Biochemist: What surface does this minibinder cover on its target, an ABC transporter substrate-binding protein from Glutamicibacter?

The target is MVLLGEALGKKEAAEQTVASYEARAAAVGKEILEKKPETTYSLLRFAGEDTARLYATDSFIGEIMVDMNIPRPKDAPDTTESIFVPLSPEEILKADAEVIFQSTWAPEGAEGDASRAQEQKFTSNPLWEKLEGEVMQVDDSVFLSSVSLQGANEVITQVAEHFEVDPQLP

The starting binder is QPPPSPEEIIALEKAALRRYYFIGKEYVVEALRSEGNPFLDEVASELEKPVDEDKAYEIFKAASKDPEYKDLFVSFLQKLVQ

Computed backbone of the complex, before any changes:
């Protein structure tokens, strides 16, 4: 009984904080699109596999960008069966967008070696040089590893800073 | 009630993942533990660790496909996302 009441109270408080996040996401996104109306994004993650992860609409970042009203490119690969689409180096142009967030999960030391090797393999492929969008290296701990409302608010801040618009800090 | 389809289970998993990262993992962990079931306690313990989005998603998918407890877990998800 008491534990259930505490859980419900935390849910209501969290929902008020989510509403504040949603309002901020929409406001910052509006300023970005007023500045650059054709803005589209993609998120690529290198996590030590043979394929890069192109994040889907239904991912953590995808939901934030939907809340900001910043779209994926019209023909970008998407899925409802997972949170990302795998891309080989030969498929990398499918990730092209006005801004391409590049995230590499590579902790210091040997644990990050596979991810660094994967990143090198992808970025040294001649097709990589044909990407037309601006590649923005992002902090994997913010964009992928810190899945939380606090992390979502930090993503909004960093995206706002990249586009040089007011981050509208609460 | 009829069991949810595979497509409905995927939708439940994604909705639960949204609650995990936007309402908060403490909310989801407490909801799991309030069921009083050892399997759901194990899922709560895995989600309480620092995990990234990919790992959190894997935990939800593994639980919803568990050969012994999948129906229990899917029933929990239905309650969680209401």
């Amino acid at each position: 009984m008491v534990l259930l009441g505490e859980a419900l109270g935390k849910k209501e408080a969290a929902e008020q904080t989510v509403a504040s996040y949603e309002a901020r996401a929409a406001a910052v996104g509006k300023e970005i699109l007023e500045k650059k109306p054709e803005t589209t994004y993609s998120l690529l993650r290198f996590a030590g596999e043979d394929t890069a992860r192109l994040y889907a609409t239904d991912s953590f970042i995808g939901e934030i960008m939907v809340d900001m009203n910043i779209p994926r490119p019209k023909d970008a690969p998407d899925t409802t069966e997972s949170i990302f689409v795998p891309l080989s180096p030969e498929e990398i142009l499918k990730a092209d967008a006005e801004v391409i967030f590049q995230s590499t999960w590579a902790p210091e030391g040997a644990e990050g070696d596979a991810s660094r090797a994967q990143e090198q393999k992808f970025t040294s492929n001649p097709l990589w040089e044909k990407l037309e969008g601006e590649v923005m290296q992002v902090d994997d701990s913010v964009f992928l590893s810190s899945v939380s409302l606090q992390g979502a608010n930090e993503v909004i801040t960093q995206v706002a800073e990249h586009f040089e618009v007011d981050p509208q800090l609460p | 009630q009829p069991p949810p389809s595979p497509e409905e289970i995927i939708a439940l998993e994604k909705a639960a993942l949204r609650r995990y990262y936007f309402i908060g993992k403490e909310y989801v962990v407490e909801a799991l533990r309030s069921e009083g079931n050892p399997f759901l306690d194990e899922v709560a313990s895995e989600l309480e660790k620092p995990v990234d989005e990919d790992k959190a998603y894997e935990i939800f998918k593994a639980a919803s496909k568990d050969p012994e407890y999948k129906d229990l877990f899917v029933s929990f998800l239905q309650k969680l996302v209401q």

Structural biologist: It covers a hydrophobic patch around the target's Phe60, Val147 and Leu149, bordered by acidic Glu22, Asp58 and Glu63 and basic Arg45 and Arg53. All structures and shifts in binding here are computed, with no measurement to confirm them. Each round changes the best binder so far, called the reference, and is compared with it.

Biochemist: What does tyrosine 21 to methionine do?

Structural biologist: Predicted binding is reduced. In the binder's first helix, Tyr21 rests against the target's Phe60 and Val147 and shares a backbone hydrogen bond with Leu149. Methionine yields no reliable model of the complex, so the ring may matter.

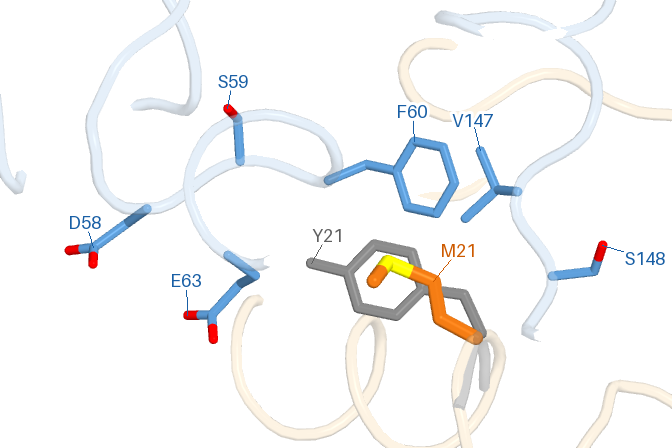
Tyrosine 21 to methionine, with the old side chain gray, the new one orange and target residues, including Phe60 and Val147, blue. Throughout, dashed lines are the polar contacts of just the one model drawn; only those that persist from model to model count as bonds in the text.

Biochemist: And arginine 18 to asparagine?

Structural biologist: Predicted binding is essentially unchanged, so the reference stays. Arginine forms salt bridges from the first helix to the target's Glu22 and Glu63. Asparagine still touches and hydrogen-bonds to Glu63, which may compensate.

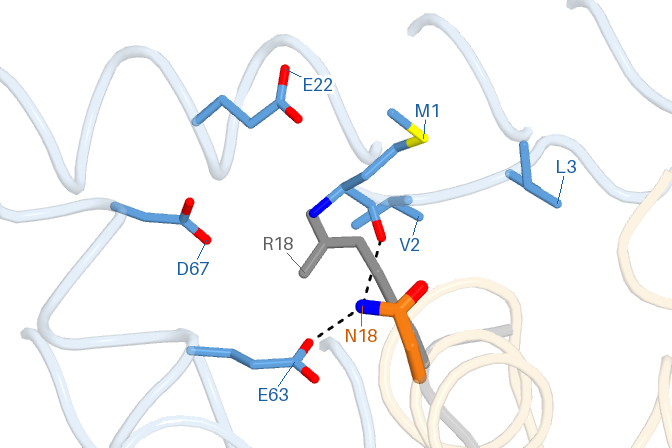
Arginine 18 to asparagine, with target Glu22, Glu63 and Asp67.

Biochemist: What about phenylalanine 22 to histidine with aspartate 52 to arginine?

Structural biologist: Computed binding goes down, and the binder cannot be placed with confidence. Its Phe22 had nestled among the target's Tyr21, Phe60, Leu149 and Ala152, while its loop residue Asp52 paired with target Arg45. Either added polarity or charge repulsion could be responsible.

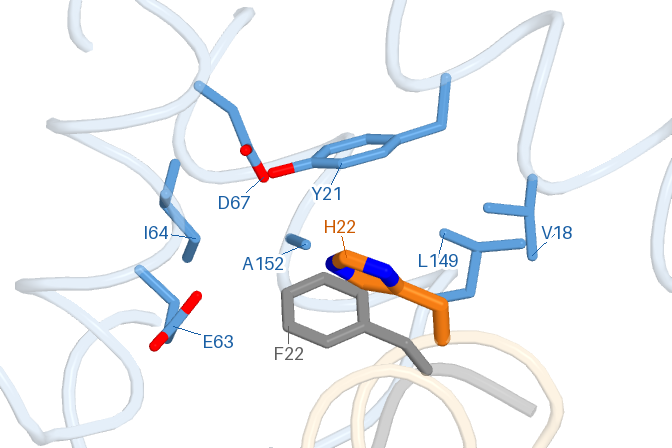
Phenylalanine 22 to histidine, with target Tyr21, Leu149 and Ala152.

Biochemist: Isoleucine 10 to tyrosine, together with arginine 18 to asparagine?

Structural biologist: The pair underperforms in silico, with no dependable bound structure. Binder Ile10 only grazes the target's Thr80 and Glu81. Since the asparagine alone is tolerated, suspicion falls on the bulky tyrosine or the combination.

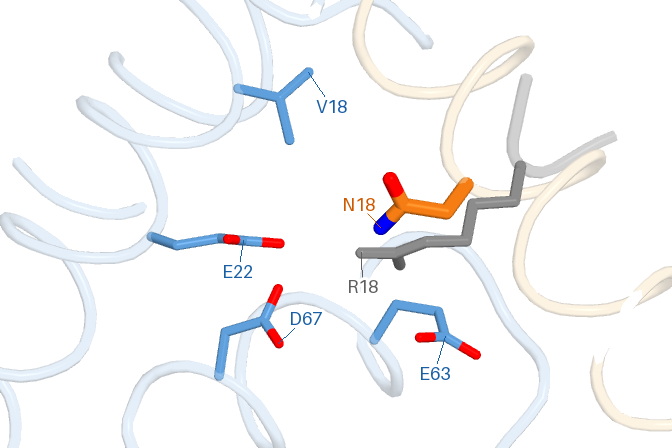
Arginine 18 to asparagine, with target Val18, Glu22 and Glu63.

Biochemist: How does valine 51 to leucine fare?

Structural biologist: Predicted affinity is lower, and the binder's placement becomes uncertain. This loop valine hardly reaches the target's Ser145, so the contacts do not explain the loss.

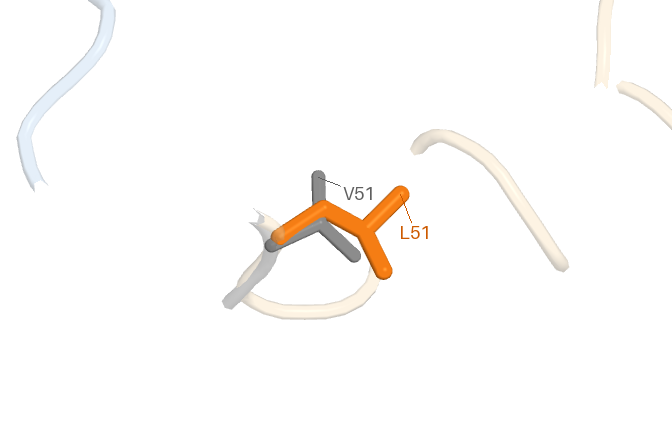
Valine 51 to leucine, with no target residue near enough to draw.

Biochemist: Tyrosine 21 to leucine plus tyrosine 27 to tryptophan?

Structural biologist: Predicted binding is reduced, and no trustworthy complex emerges. Leucine removes the ring beside target Phe60, while tryptophan enlarges the second-helix residue lying against target Lys11. Their effects cannot be separated.

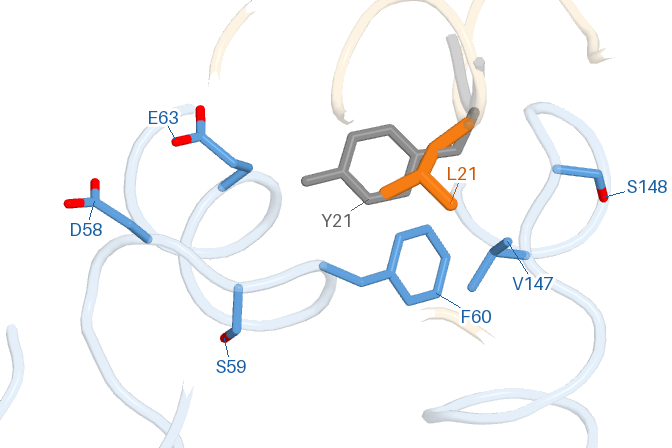
Tyrosine 21 to leucine, with target Phe60, Glu63 and Val147.

Biochemist: What happens with lysine 14 to glycine and glutamate 30 to aspartate?

Structural biologist: Computed binding goes down, again without a clear docking arrangement. Binder Lys14 had a salt bridge to target Asp58, and binder Glu30 one to target Lys10. Glycine removes a charge and may loosen the first helix, while aspartate shortens the reach from the second.

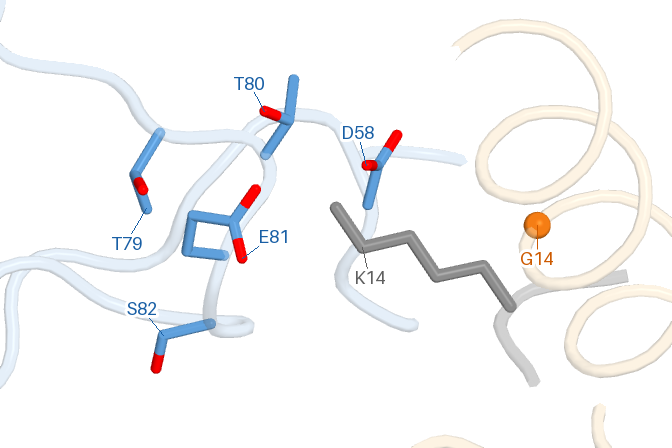
Lysine 14 to glycine, with target Asp58 and Thr80.

Biochemist: And glutamate 53 to methionine with tyrosine 57 to phenylalanine?

Structural biologist: Predicted affinity is about the same, so the starting design remains the reference. Both sit in the binder's fourth helix. Methionine loses glutamate's hydrogen bonds to the target backbone at Phe60 and Leu144 but extends its packing to Tyr55 and Leu144. Phenylalanine stays against target Ser82 and Ile83. Gains and losses may cancel.

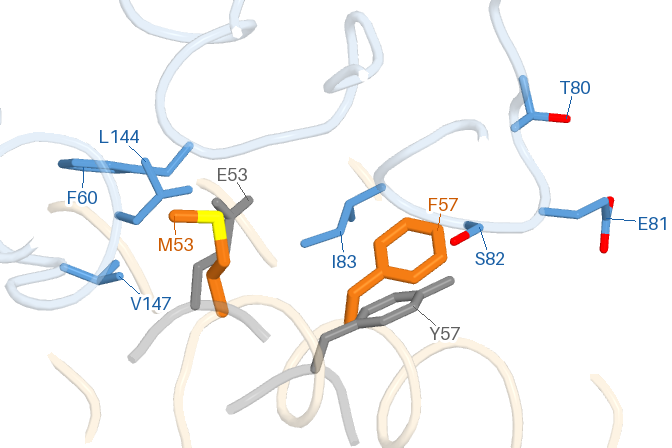
Glutamate 53 to methionine and tyrosine 57 to phenylalanine, with target Phe60, Ile83 and Leu144.

Biochemist: What about glutamate 53 to alanine?

Structural biologist: Predicted binding is greatly improved, and this becomes the reference. Alanine gives up contacts with the target's Ser59, Phe60, Ile83 and Val147 but keeps the backbone hydrogen bond to Leu144. Binder Asp54 also settles against target Tyr55. A small, neutral side chain plausibly avoids the cost of burying a charge among hydrophobic groups.

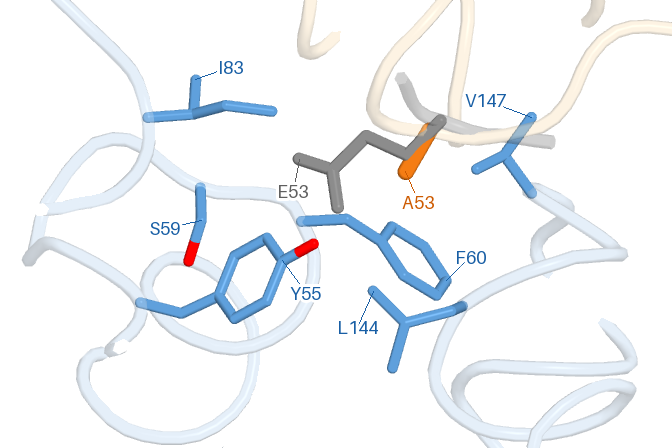
Glutamate 53 to alanine, with target Phe60, Ile83, Leu144 and Val147.

Biochemist: How does tyrosine 57 to phenylalanine do on this reference?

Structural biologist: It underperforms in silico. Here the tyrosine hydrogen-bonds to the target backbone at Glu81 and Ser82. Phenylalanine keeps the packing but loses those bonds, and binder Ala53 loses its bond to target Leu144. The hydroxyl seems useful in this setting, although its removal alongside Met53 shows no net cost.

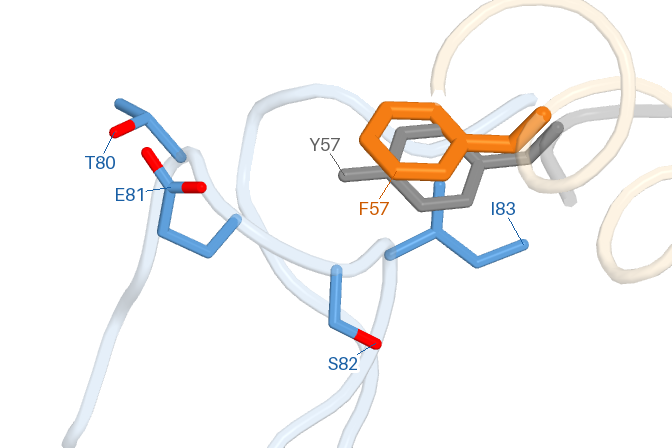
Tyrosine 57 to phenylalanine, with target Glu81, Ser82 and Ile83.

Biochemist: Tyrosine 27 to leucine?

Structural biologist: Predicted affinity is far lower. Tyrosine lies against the target's Lys11, whereas leucine makes no lasting contact, perhaps because it lacks the ring's reach and flat face.

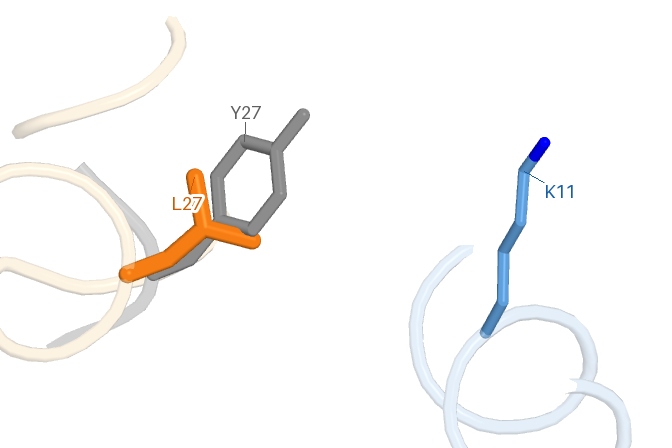
Tyrosine 27 to leucine, with target Lys11.

Biochemist: What comes of alanine 53 to glutamate with tyrosine 57 to phenylalanine?

Structural biologist: Computed binding goes down sharply, leaving no credible bound model. This round restores the charge near target Leu144 and removes the hydroxyl near target Glu81 and Ser82. Each is also unfavorable alone relative to this reference.

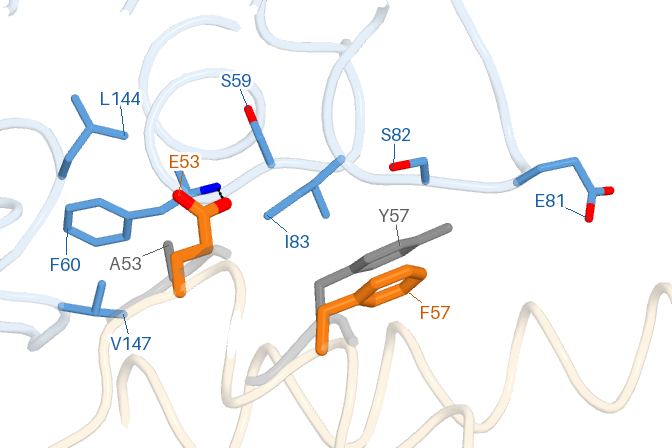
Alanine 53 to glutamate and tyrosine 57 to phenylalanine, with target Phe60, Ser82 and Leu144.

Biochemist: And leucine 17 to arginine with isoleucine 23 to tyrosine?

Structural biologist: Computed binding goes up by a wide margin, and both first-helix changes join Ala53 in the reference. Leucine had no persistent contact, while arginine hydrogen-bonds to the backbone of target Asp58. Tyrosine trades isoleucine's contacts with the target's Lys11 and Ala14 for Glu15 and Val18. A positive charge near acidic residues and a broad ring against a helix could both help, but neither is tested alone.

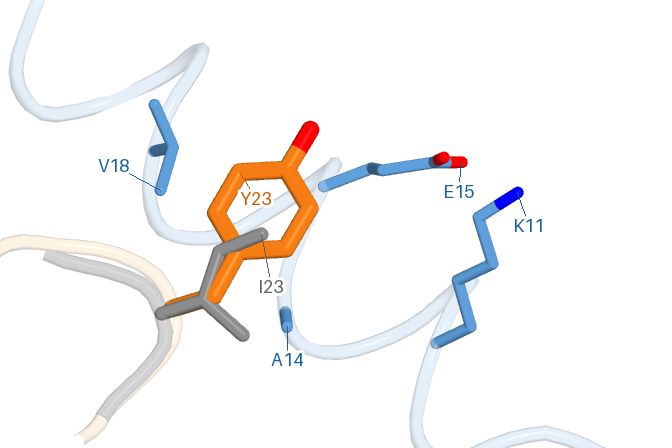
Isoleucine 23 to tyrosine, with target Lys11, Ala14, Glu15 and Val18.

Biochemist: Alanine 53 to isoleucine plus aspartate 54 to glutamine?

Structural biologist: Predicted binding is reduced. Isoleucine touches the target's Ile83 and Val147 but loses the backbone bond to Leu144. Glutamine hydrogen-bonds to the target's Ser82 and Ile83, giving up aspartate's salt bridges to Arg45 and Arg53 and its bond to Tyr55. Crowding, lost charge pairing or both may outweigh the new contacts.

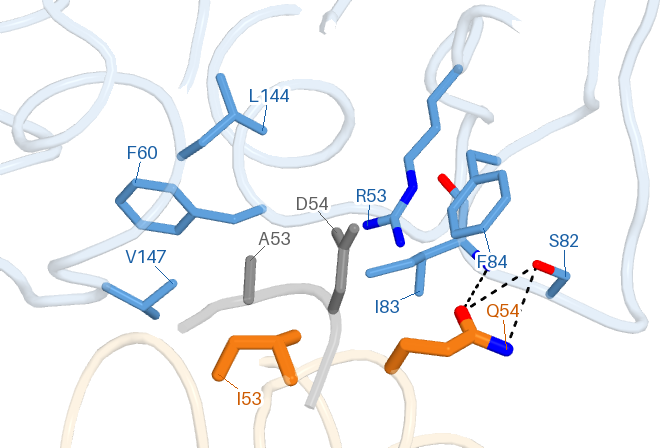
Alanine 53 to isoleucine and aspartate 54 to glutamine, with target Arg53, Ile83 and Leu144.

Biochemist: What does tyrosine 21 to arginine do?

Structural biologist: Predicted affinity is much lower. Arginine still contacts the target's Phe60 and Val147, keeps the backbone bond to Leu149 and adds a salt bridge to Glu63. However, binder Lys14 loses its own bridge to that glutamate. Taken with the methionine result, this suggests the patch prefers an aromatic ring to a flexible chain.

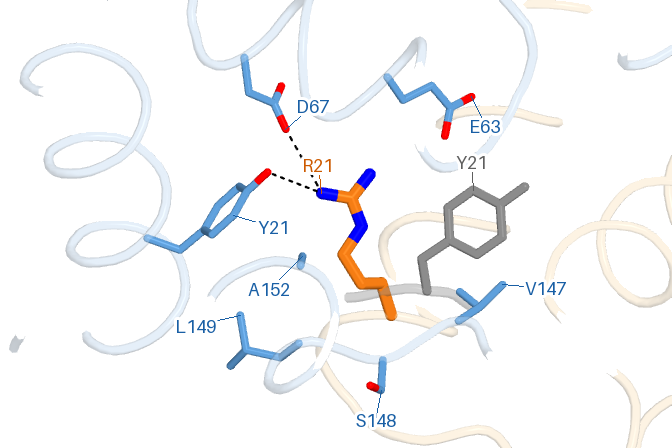
Tyrosine 21 to arginine, with target Glu63, Val147 and Leu149.

Biochemist: And isoleucine 10 to leucine with arginine 18 to phenylalanine?

Structural biologist: The pair underperforms badly in silico. Leucine only brushes target Thr80, where isoleucine had been seated. Phenylalanine meets target Val18 but forfeits salt bridges to Glu22, Glu63 and Asp67. Since asparagine is tolerated in the starting design, this site may need polarity more than charge, though the two changes are not separated.

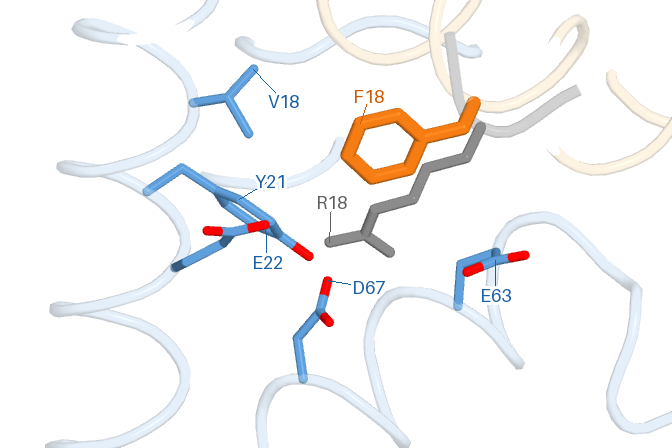
Arginine 18 to phenylalanine, with target Val18, Glu22, Glu63 and Asp67.

Biochemist: Which design is best overall?

Structural biologist: The one combining leucine 17 to arginine, isoleucine 23 to tyrosine and glutamate 53 to alanine. Its predicted affinity is far higher than the starting design's, and its interface is modelled with confidence.

Its sequence is QPPPSPEEIIALEKAARRRYYFYGKEYVVEALRSEGNPFLDEVASELEKPVDADKAYEIFKAASKDPEYKDLFVSFLQKLVQ

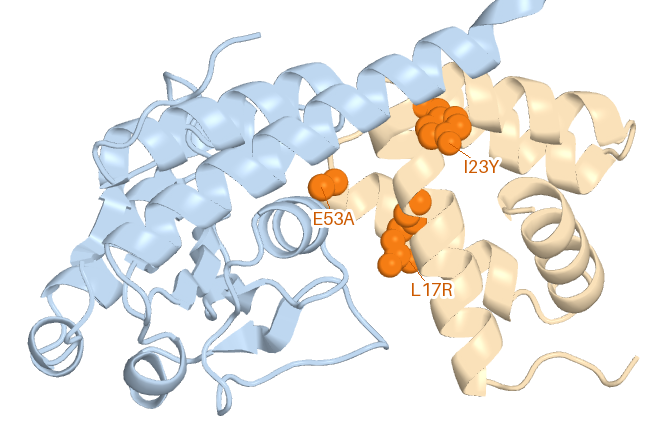
The whole final complex, with the target pale blue, the binder pale orange and the changed side chains as orange spheres.

Biochemist: So what does this target want from a binder?

Structural biologist: The predictions favor aromatic rings at binder positions 21 and 22 on the hydrophobic patch, and tyrosines at 23 and 27 along the target helix bearing Lys11 and Val18. The binder's Lys14, Arg17 and Arg18 suit the acidic border, while its Asp52 and Asp54 complement the target's arginines. Binder position 53 does best as a small, neutral alanine, and 57 as a tyrosine that can bond to the target backbone. Support is most direct at 21, 27, 53 and 57, since the other preferences rest largely on contacts and paired changes.

The predictions disfavor removing the ring at 21 or 27, adding charge or bulk at 53, and replacing valine with leucine at 51. More tentatively, they argue against a hydrophobic residue at 18 and against losing the complementary charges at 14, 52 and 54.